# Mutants of a minibinder against an HD-GYP domain-containing protein

The target was an HD-GYP domain-containing protein from Gammaproteobacteria.

Target sequence: MAEATGRKPPEEVKKPEYSYTANALIEAYDVISRSRRYEQGAPLALGIADLNAYCEQYELPVERYIFNAVIFDLDNQFIDEAYKKMKKKSA

Starting binder sequence: GEEERERMRGIFLLLIKAFFSVLGGKAEEVIAKLSKHPNELVRELVEDLKEASKRGRAIVKEPEKFSDEEVKVTARLLFQLFINLERIAAQ

All structures and binding outcomes described here came from computation, and none was measured.

## I88F

I88F was predicted to be tolerated, scoring about level with the parent (the best design so far, here the starting binder). Position 88, on the binder's helix 3, made no lasting contact with the target as either isoleucine or phenylalanine, so the ring presumably had nothing to contribute. The mutation was not kept.

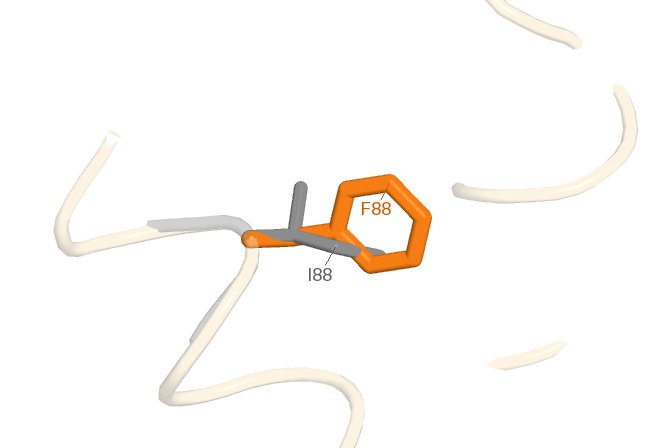
I88F, with the old binder laid onto the new pose, the old side chain in gray and the new in orange; target residues, blue in close-ups, are here too distant to be drawn. The close-ups each come from a single predicted structure, whose polar contacts are dashed; the discussion ignores those that don't recur across predictions.

## L15Y and Q80K

Together, L15Y and Q80K were predicted to weaken binding greatly. In the parent, L15 on helix 1 rested against target A22 and I26, while Q80 on helix 3 lay against target Y18 and hydrogen-bonded to the side chain and backbone of target T21. The mutant could not be placed reliably on the target. Tyrosine may have crowded a nonpolar site, and lysine cannot accept hydrogen bonds as glutamine does, but neither effect was isolated.

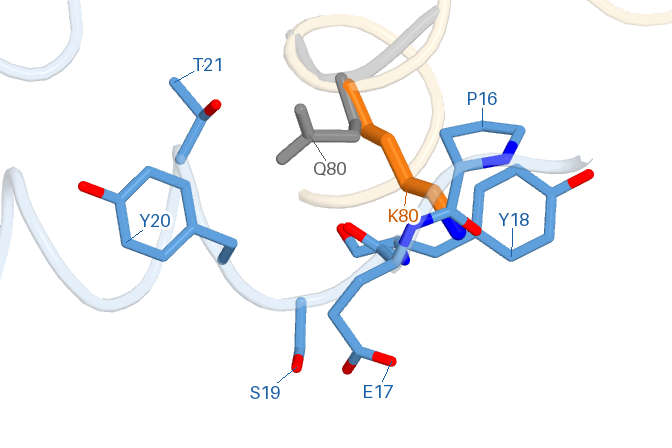
Q80K, laid onto the parent's pose, beside target residues P16 through T21.

## F12V

The F12V mutant scored far below the parent. F12, on helix 1, had packed against target I26, and with valine there the model found no convincing binding pose. Both residues are hydrophobic, so the likely problem was valine's shorter reach, perhaps with its lower preference for helices.

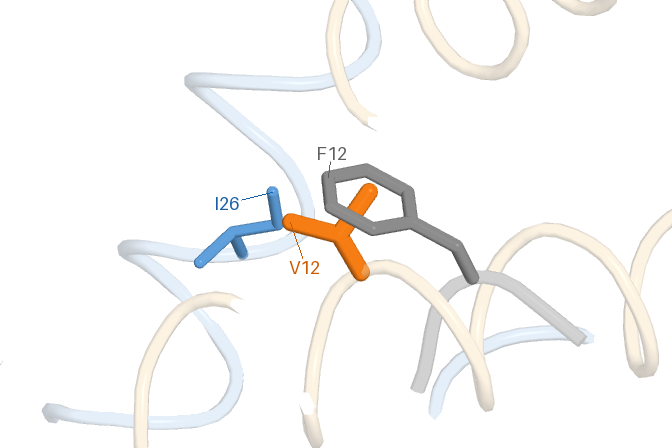
F12V beside target I26.

## L23K and L77M

L23K with L77M was predicted to be highly damaging. Binder L23 on helix 1 had contacted target I66, and binder L77 on helix 3 had contacted target Y18. The mutant's placement was uncertain. A charge next to the nonpolar I66 seemed a likelier cause than the conservative change to methionine, although the pair could not establish this.

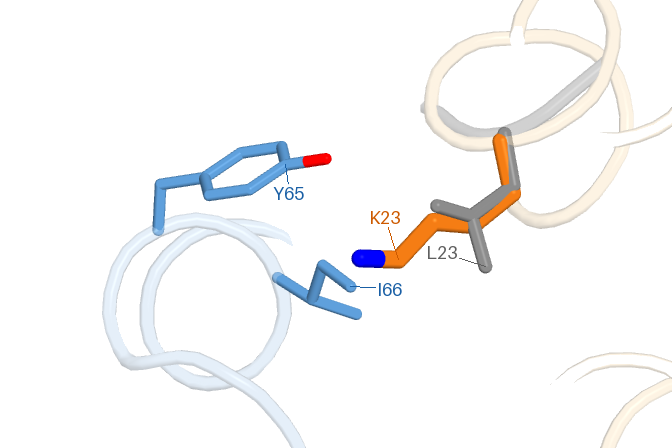
L23K, laid onto the parent's pose, with target Y65 and I66.

## I11L

I11L was expected to enhance affinity, and this mutant became the parent. On helix 1, isoleucine had packed against target I26, whereas leucine reached target Y29 as well. Leucine branches farther from the backbone, which may have suited both this surface and the helix.

Nearby, the backbone of binder L14 gained a hydrogen bond to target Q77, binder K17 settled against that same glutamine, and binder L15 reached target L25. A close approach between the negative charges of binder E86 and target E63 also disappeared.

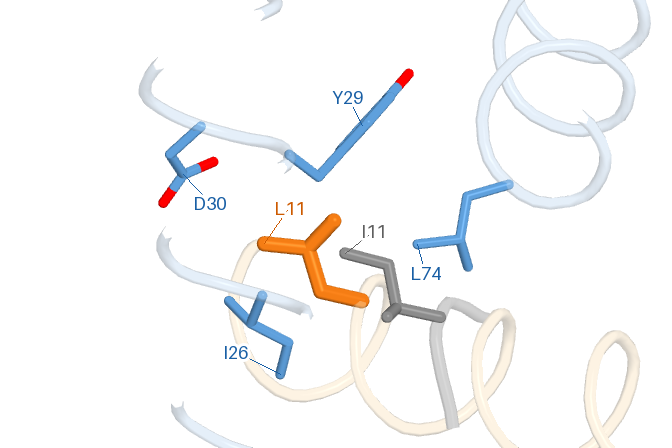
I11L among target I26, Y29, D30 and L74.

## L15K and A75K

A large loss of affinity was predicted for L15K with A75K. Binder L15 had occupied a hydrophobic patch formed by target A22, L25, I26 and L74, while A75 on helix 3 only grazed target A22. No dependable pose emerged. Burying a lysine in that patch would probably be costly, though the longer side chain at 75 could also have interfered.

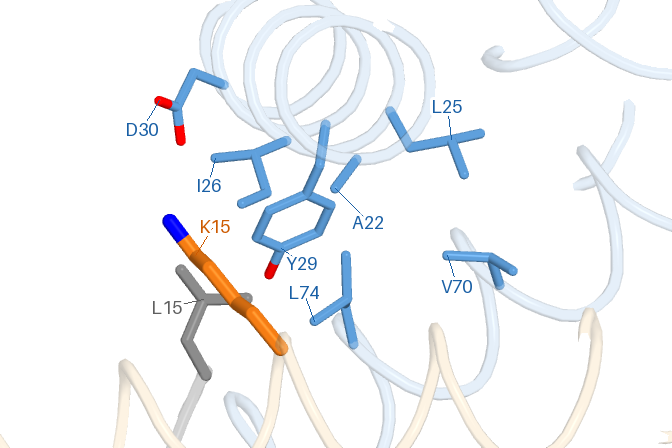
L15K with surrounding target residues, including A22, L25, I26 and L74.

## K17M and V42I

The mutant carrying K17M and V42I scored below the parent. On helix 1, methionine lay against target Q77 just as lysine had. On helix 2, V42 had brushed target V13, and isoleucine made no consistent contact. These small differences did not clearly explain the decline.

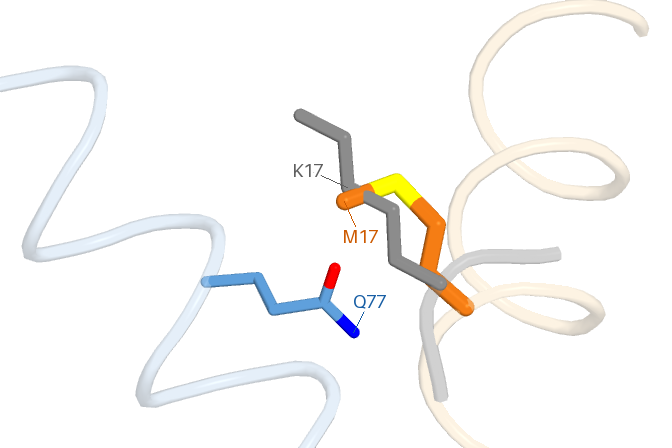
K17M next to target Q77.

## K17H and E40M

K17H and E40M were expected to reduce affinity sharply. Histidine stayed against target Q77 and formed hydrogen bonds to it and to target D73. Position 40 on helix 2 went from no stable contact to a glancing one with target R7.

Elsewhere, binder V22 lost its packing with target D73, and binder Q80 lost both its contact with target Y18 and its hydrogen bond to the target's T21 backbone. Those losses may have outweighed the new hydrogen bonds, a reason to inspect the whole interface after any mutation.

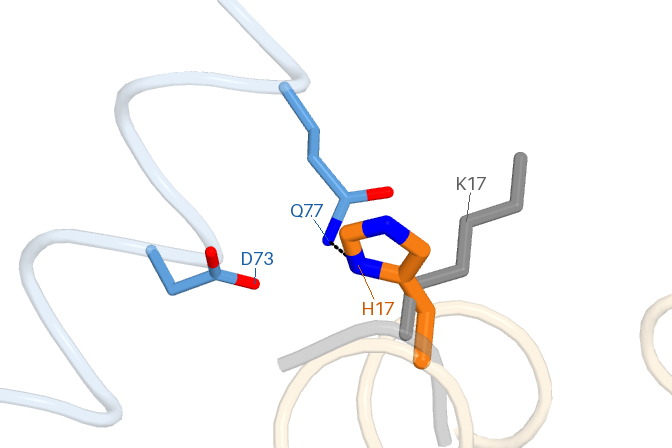
K17H with target D73 and Q77.

## S21Y and I83L

Combining S21Y with I83L was predicted to weaken binding severely. S21 on helix 1 had hydrogen-bonded to target D73, and I83 on helix 3 had rested on target V62. The mutant had no trustworthy pose. Tyrosine carries its hydroxyl much farther out than serine and may not have fitted, but the changed branching at 83 could also have mattered.

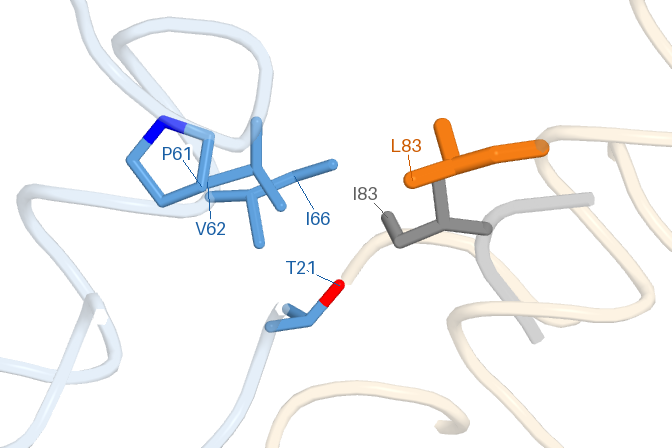
I83L near target T21, P61, V62 and I66.

## L77K

L77K left predicted binding about the same and was not carried forward. Lysine packed against target Y18 as leucine had, plausibly through the hydrocarbon part of its side chain, so this helix 3 position did not seem to require a fully nonpolar residue. Binder E86 again approached the like-charged target E63, with no evident net cost.

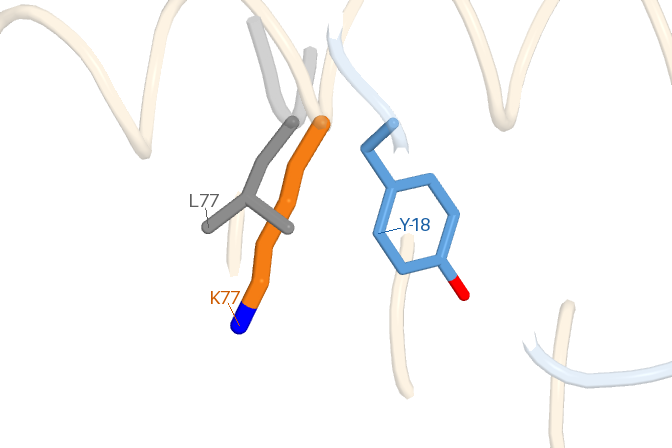
L77K beside target Y18.

## L41F and N84I

L41F with N84I was predicted to be damaging. L41 on helix 2 had lain against target V13 and K14, whereas phenylalanine found no regular partner. On helix 3, the packing of N84 against target P16 gave way to a faint contact between isoleucine and target Y18. Looser contact with this target loop may explain the result.

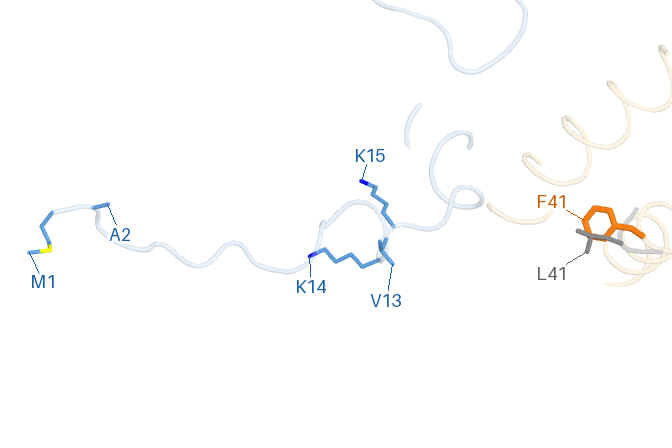
L41F with target M1, A2, V13, K14 and K15.

## L23V and N39T

With L23V and N39T, the binder scored far below the parent. The shorter valine scarcely reached target I66, and binder loop position 39 lost its marginal contacts with target A2 and E3. Along helix 3, F82 gained packing with target I66 and E86 a hydrogen bond to target Y65. However, binder Q80 and L81 came away from target Y18, and Q80 lost its bond to the target's T21 backbone. As with K17H and E40M, a large decline accompanied disruption around Q80.

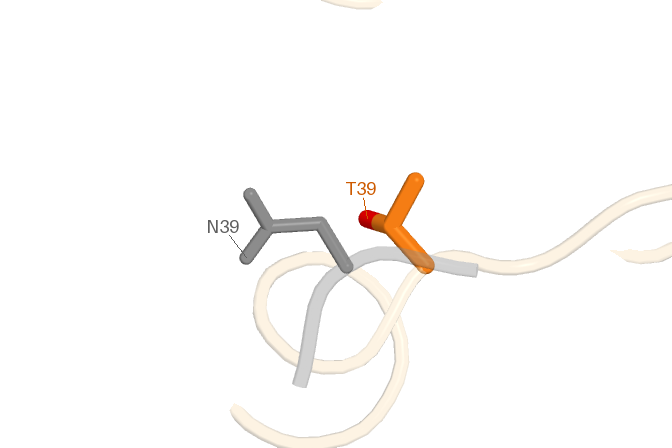
N39T, with the old binder laid onto the new pose and no target residue near enough to draw.

## D48Y and R76Q

D48Y and R76Q were predicted to strengthen binding, and both joined I11L in the parent. On helix 2, D48 had only skimmed target K15 and Y18, whereas tyrosine packed against target P9 and P10. Aromatic rings often pair well with proline rings.

On helix 3, Q76 preserved arginine's contacts with target S19 and A22 and its hydrogen bond to target N23, but gave up target Y18. Binder R87 also gained a salt bridge to target E63. The benefit could not be assigned to either mutation alone.

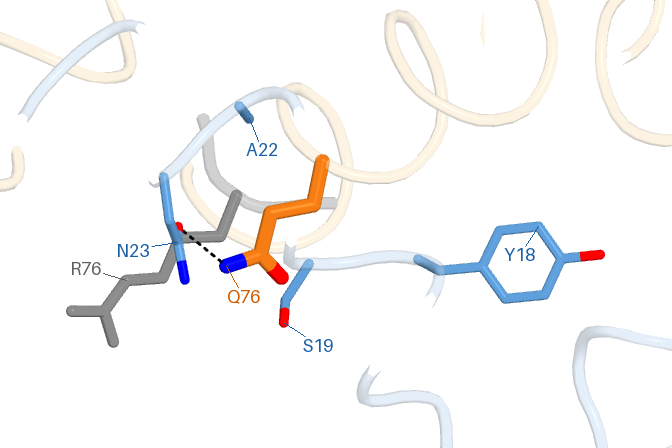
R76Q among target Y18, S19, A22 and N23.

## Y48F and A75K

Affinity was expected to fall steeply with Y48F and A75K. The parent's Y48 had lain against target P9 and P10, and its A75 at the edge of target A22, but the mutant could not be positioned with confidence. A75K had now appeared in two such mutants, suggesting that lysine fitted poorly there, although loss of the tyrosine hydroxyl could not be excluded as a cause.

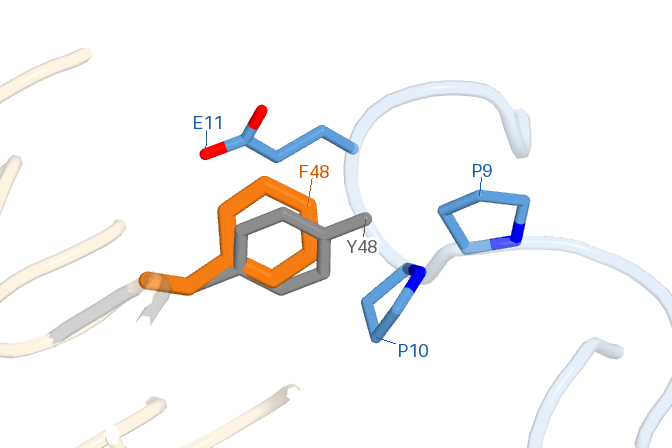
Y48F, laid onto the parent's pose, with target P9, P10 and E11.

## F12I and Y48W

F12I with Y48W was predicted to weaken binding. Isoleucine maintained the contact with target I26, and binder F79 gained one with target A22. Tryptophan at 48, however, left the target's prolines and only grazed its K15. That loss or the smaller side chain at 12 could have been responsible.

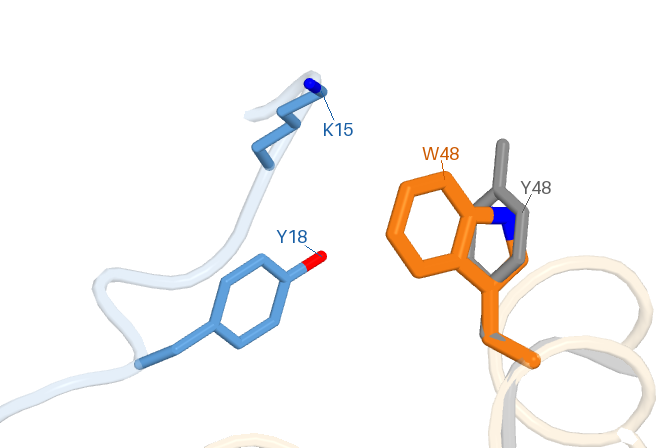
Y48W near target K15 and Y18, with the old binder laid onto the new pose.

## Y48L and F82K

The combination of Y48L and F82K scored far below the parent. Leucine at 48 held no persistent target contact, and position 82 on helix 3 traded a light touch on target I66 for one on target D73. The binder also shifted. Its L11 met target D30 and its L14 met target Y29 and L74, but its L15 left target A22, and its hydrogen bonds from S21 to target D73 and from the L14 backbone to target Q77 were lost. The new packing apparently did not compensate.

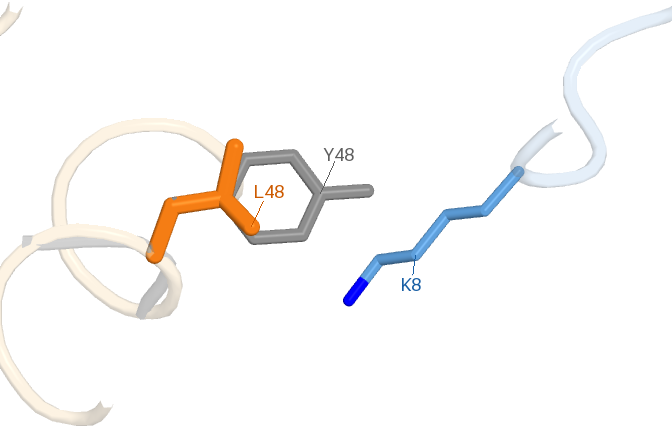
Y48L and target K8, with the old binder laid onto the new pose.

## R87K

R87K was predicted to be tolerated, with no clear gain, so the parent kept arginine. R87 on helix 3 had formed a salt bridge with target E63 and a hydrogen bond to the backbone of target P61. Lysine maintained neither, which suggested that these interactions contributed little, perhaps because water competed for them.

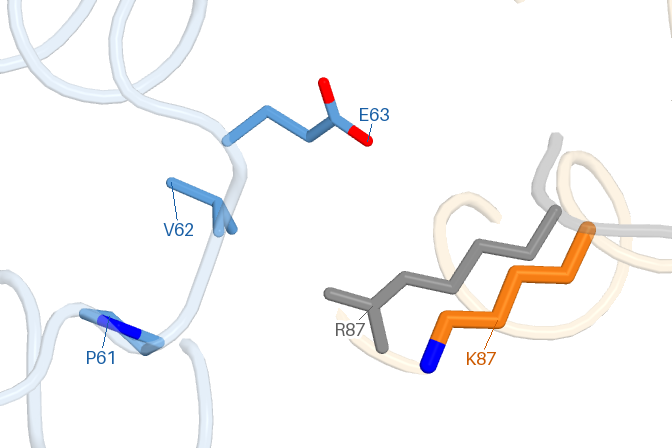
R87K with target P61, V62 and E63.

## V22F and A75M

Much weaker binding was predicted for V22F with A75M. V22 on helix 1 had sat against target A69 and D73, and binder A75 had lightly touched target A22. The mutant yielded no reliable complex. Both mutations added bulk, and either could have held the binder's helices away from the target's.

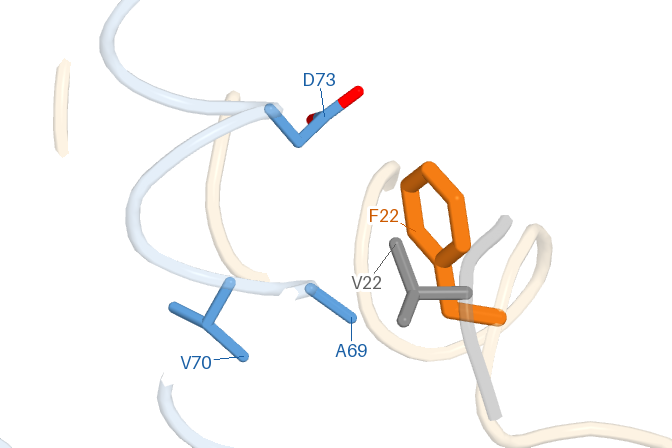
V22F beside target A69, V70 and D73.

## L14A and E86Y

L14A with E86Y was predicted to be advantageous, and both were kept. On helix 1, alanine gave up leucine's packing against target Q77 but retained the backbone hydrogen bond to it. On helix 3, E86 had hardly reached target Y65, whereas tyrosine hydrogen-bonded to it and packed against target I66. The change also removed a negative charge from the vicinity of target E63. These contacts suggested a role for Y86, but neither mutation was tested alone.

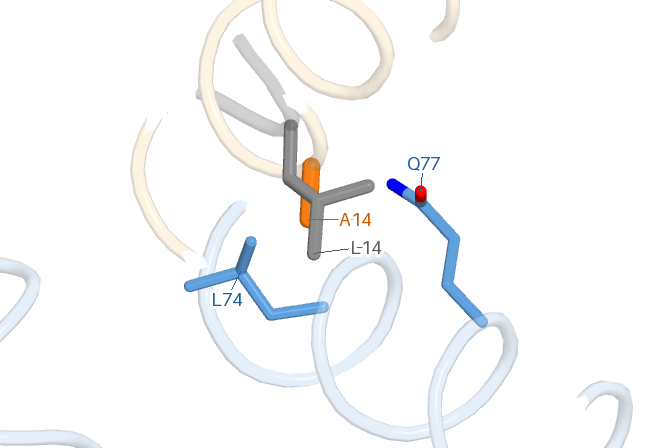
L14A with target L74 and Q77.

## The final design and what the target favored

The best design carried I11L, L14A, D48Y, R76Q and E86Y. It scored far above the starting binder, and its interface was predicted with confidence.

Final binder sequence: GEEERERMRGLFLALIKAFFSVLGGKAEEVIAKLSKHPNELVRELVEYLKEASKRGRAIVKEPEKFSDEEVKVTAQLLFQLFINLYRIAAQ

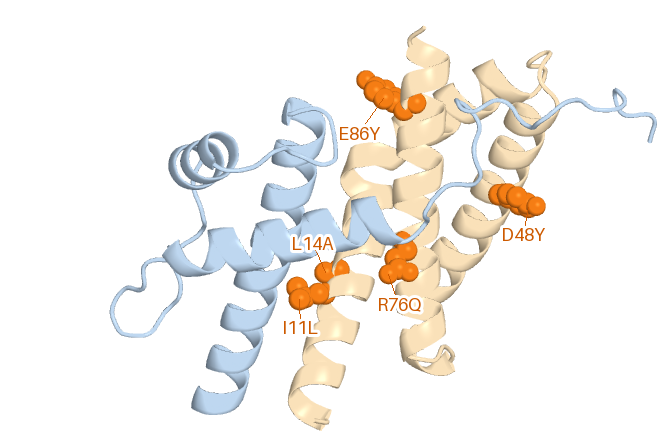
The whole final complex, with the target in pale blue, the binder in pale orange and side chains that differ from the start as orange spheres.

The predictions favored a hydrophobic face built from binder helices 1 and 3. Leucines at 11 and 15 and phenylalanine at 12 covered the target patch around I26. Binder V22 and L23 met target A69, V70 and I66, while binder F79, never varied, spanned target T21, A22, L25 and V70, and binder I83 covered target V62.

Around this face, the favored design placed hydrogen-bonding side chains: serine at 21 for target D73, glutamines at 76 and 80 for target N23 and T21, and tyrosine at 86 for target Y65. Tyrosine was also preferred at binder position 48, though less certainly, since it was only changed alongside other residues and its proline contacts were absent from the final interface.

Lysine was tolerated at binder positions 77 and 87, and phenylalanine at 88. The predictions argued against shrinking binder F12 to valine and, on the evidence of paired mutations, against lysine at 15, 23 or 82, extra bulk at 21, 22 or 75, and changes that pulled binder Q80 away from target Y18 and T21.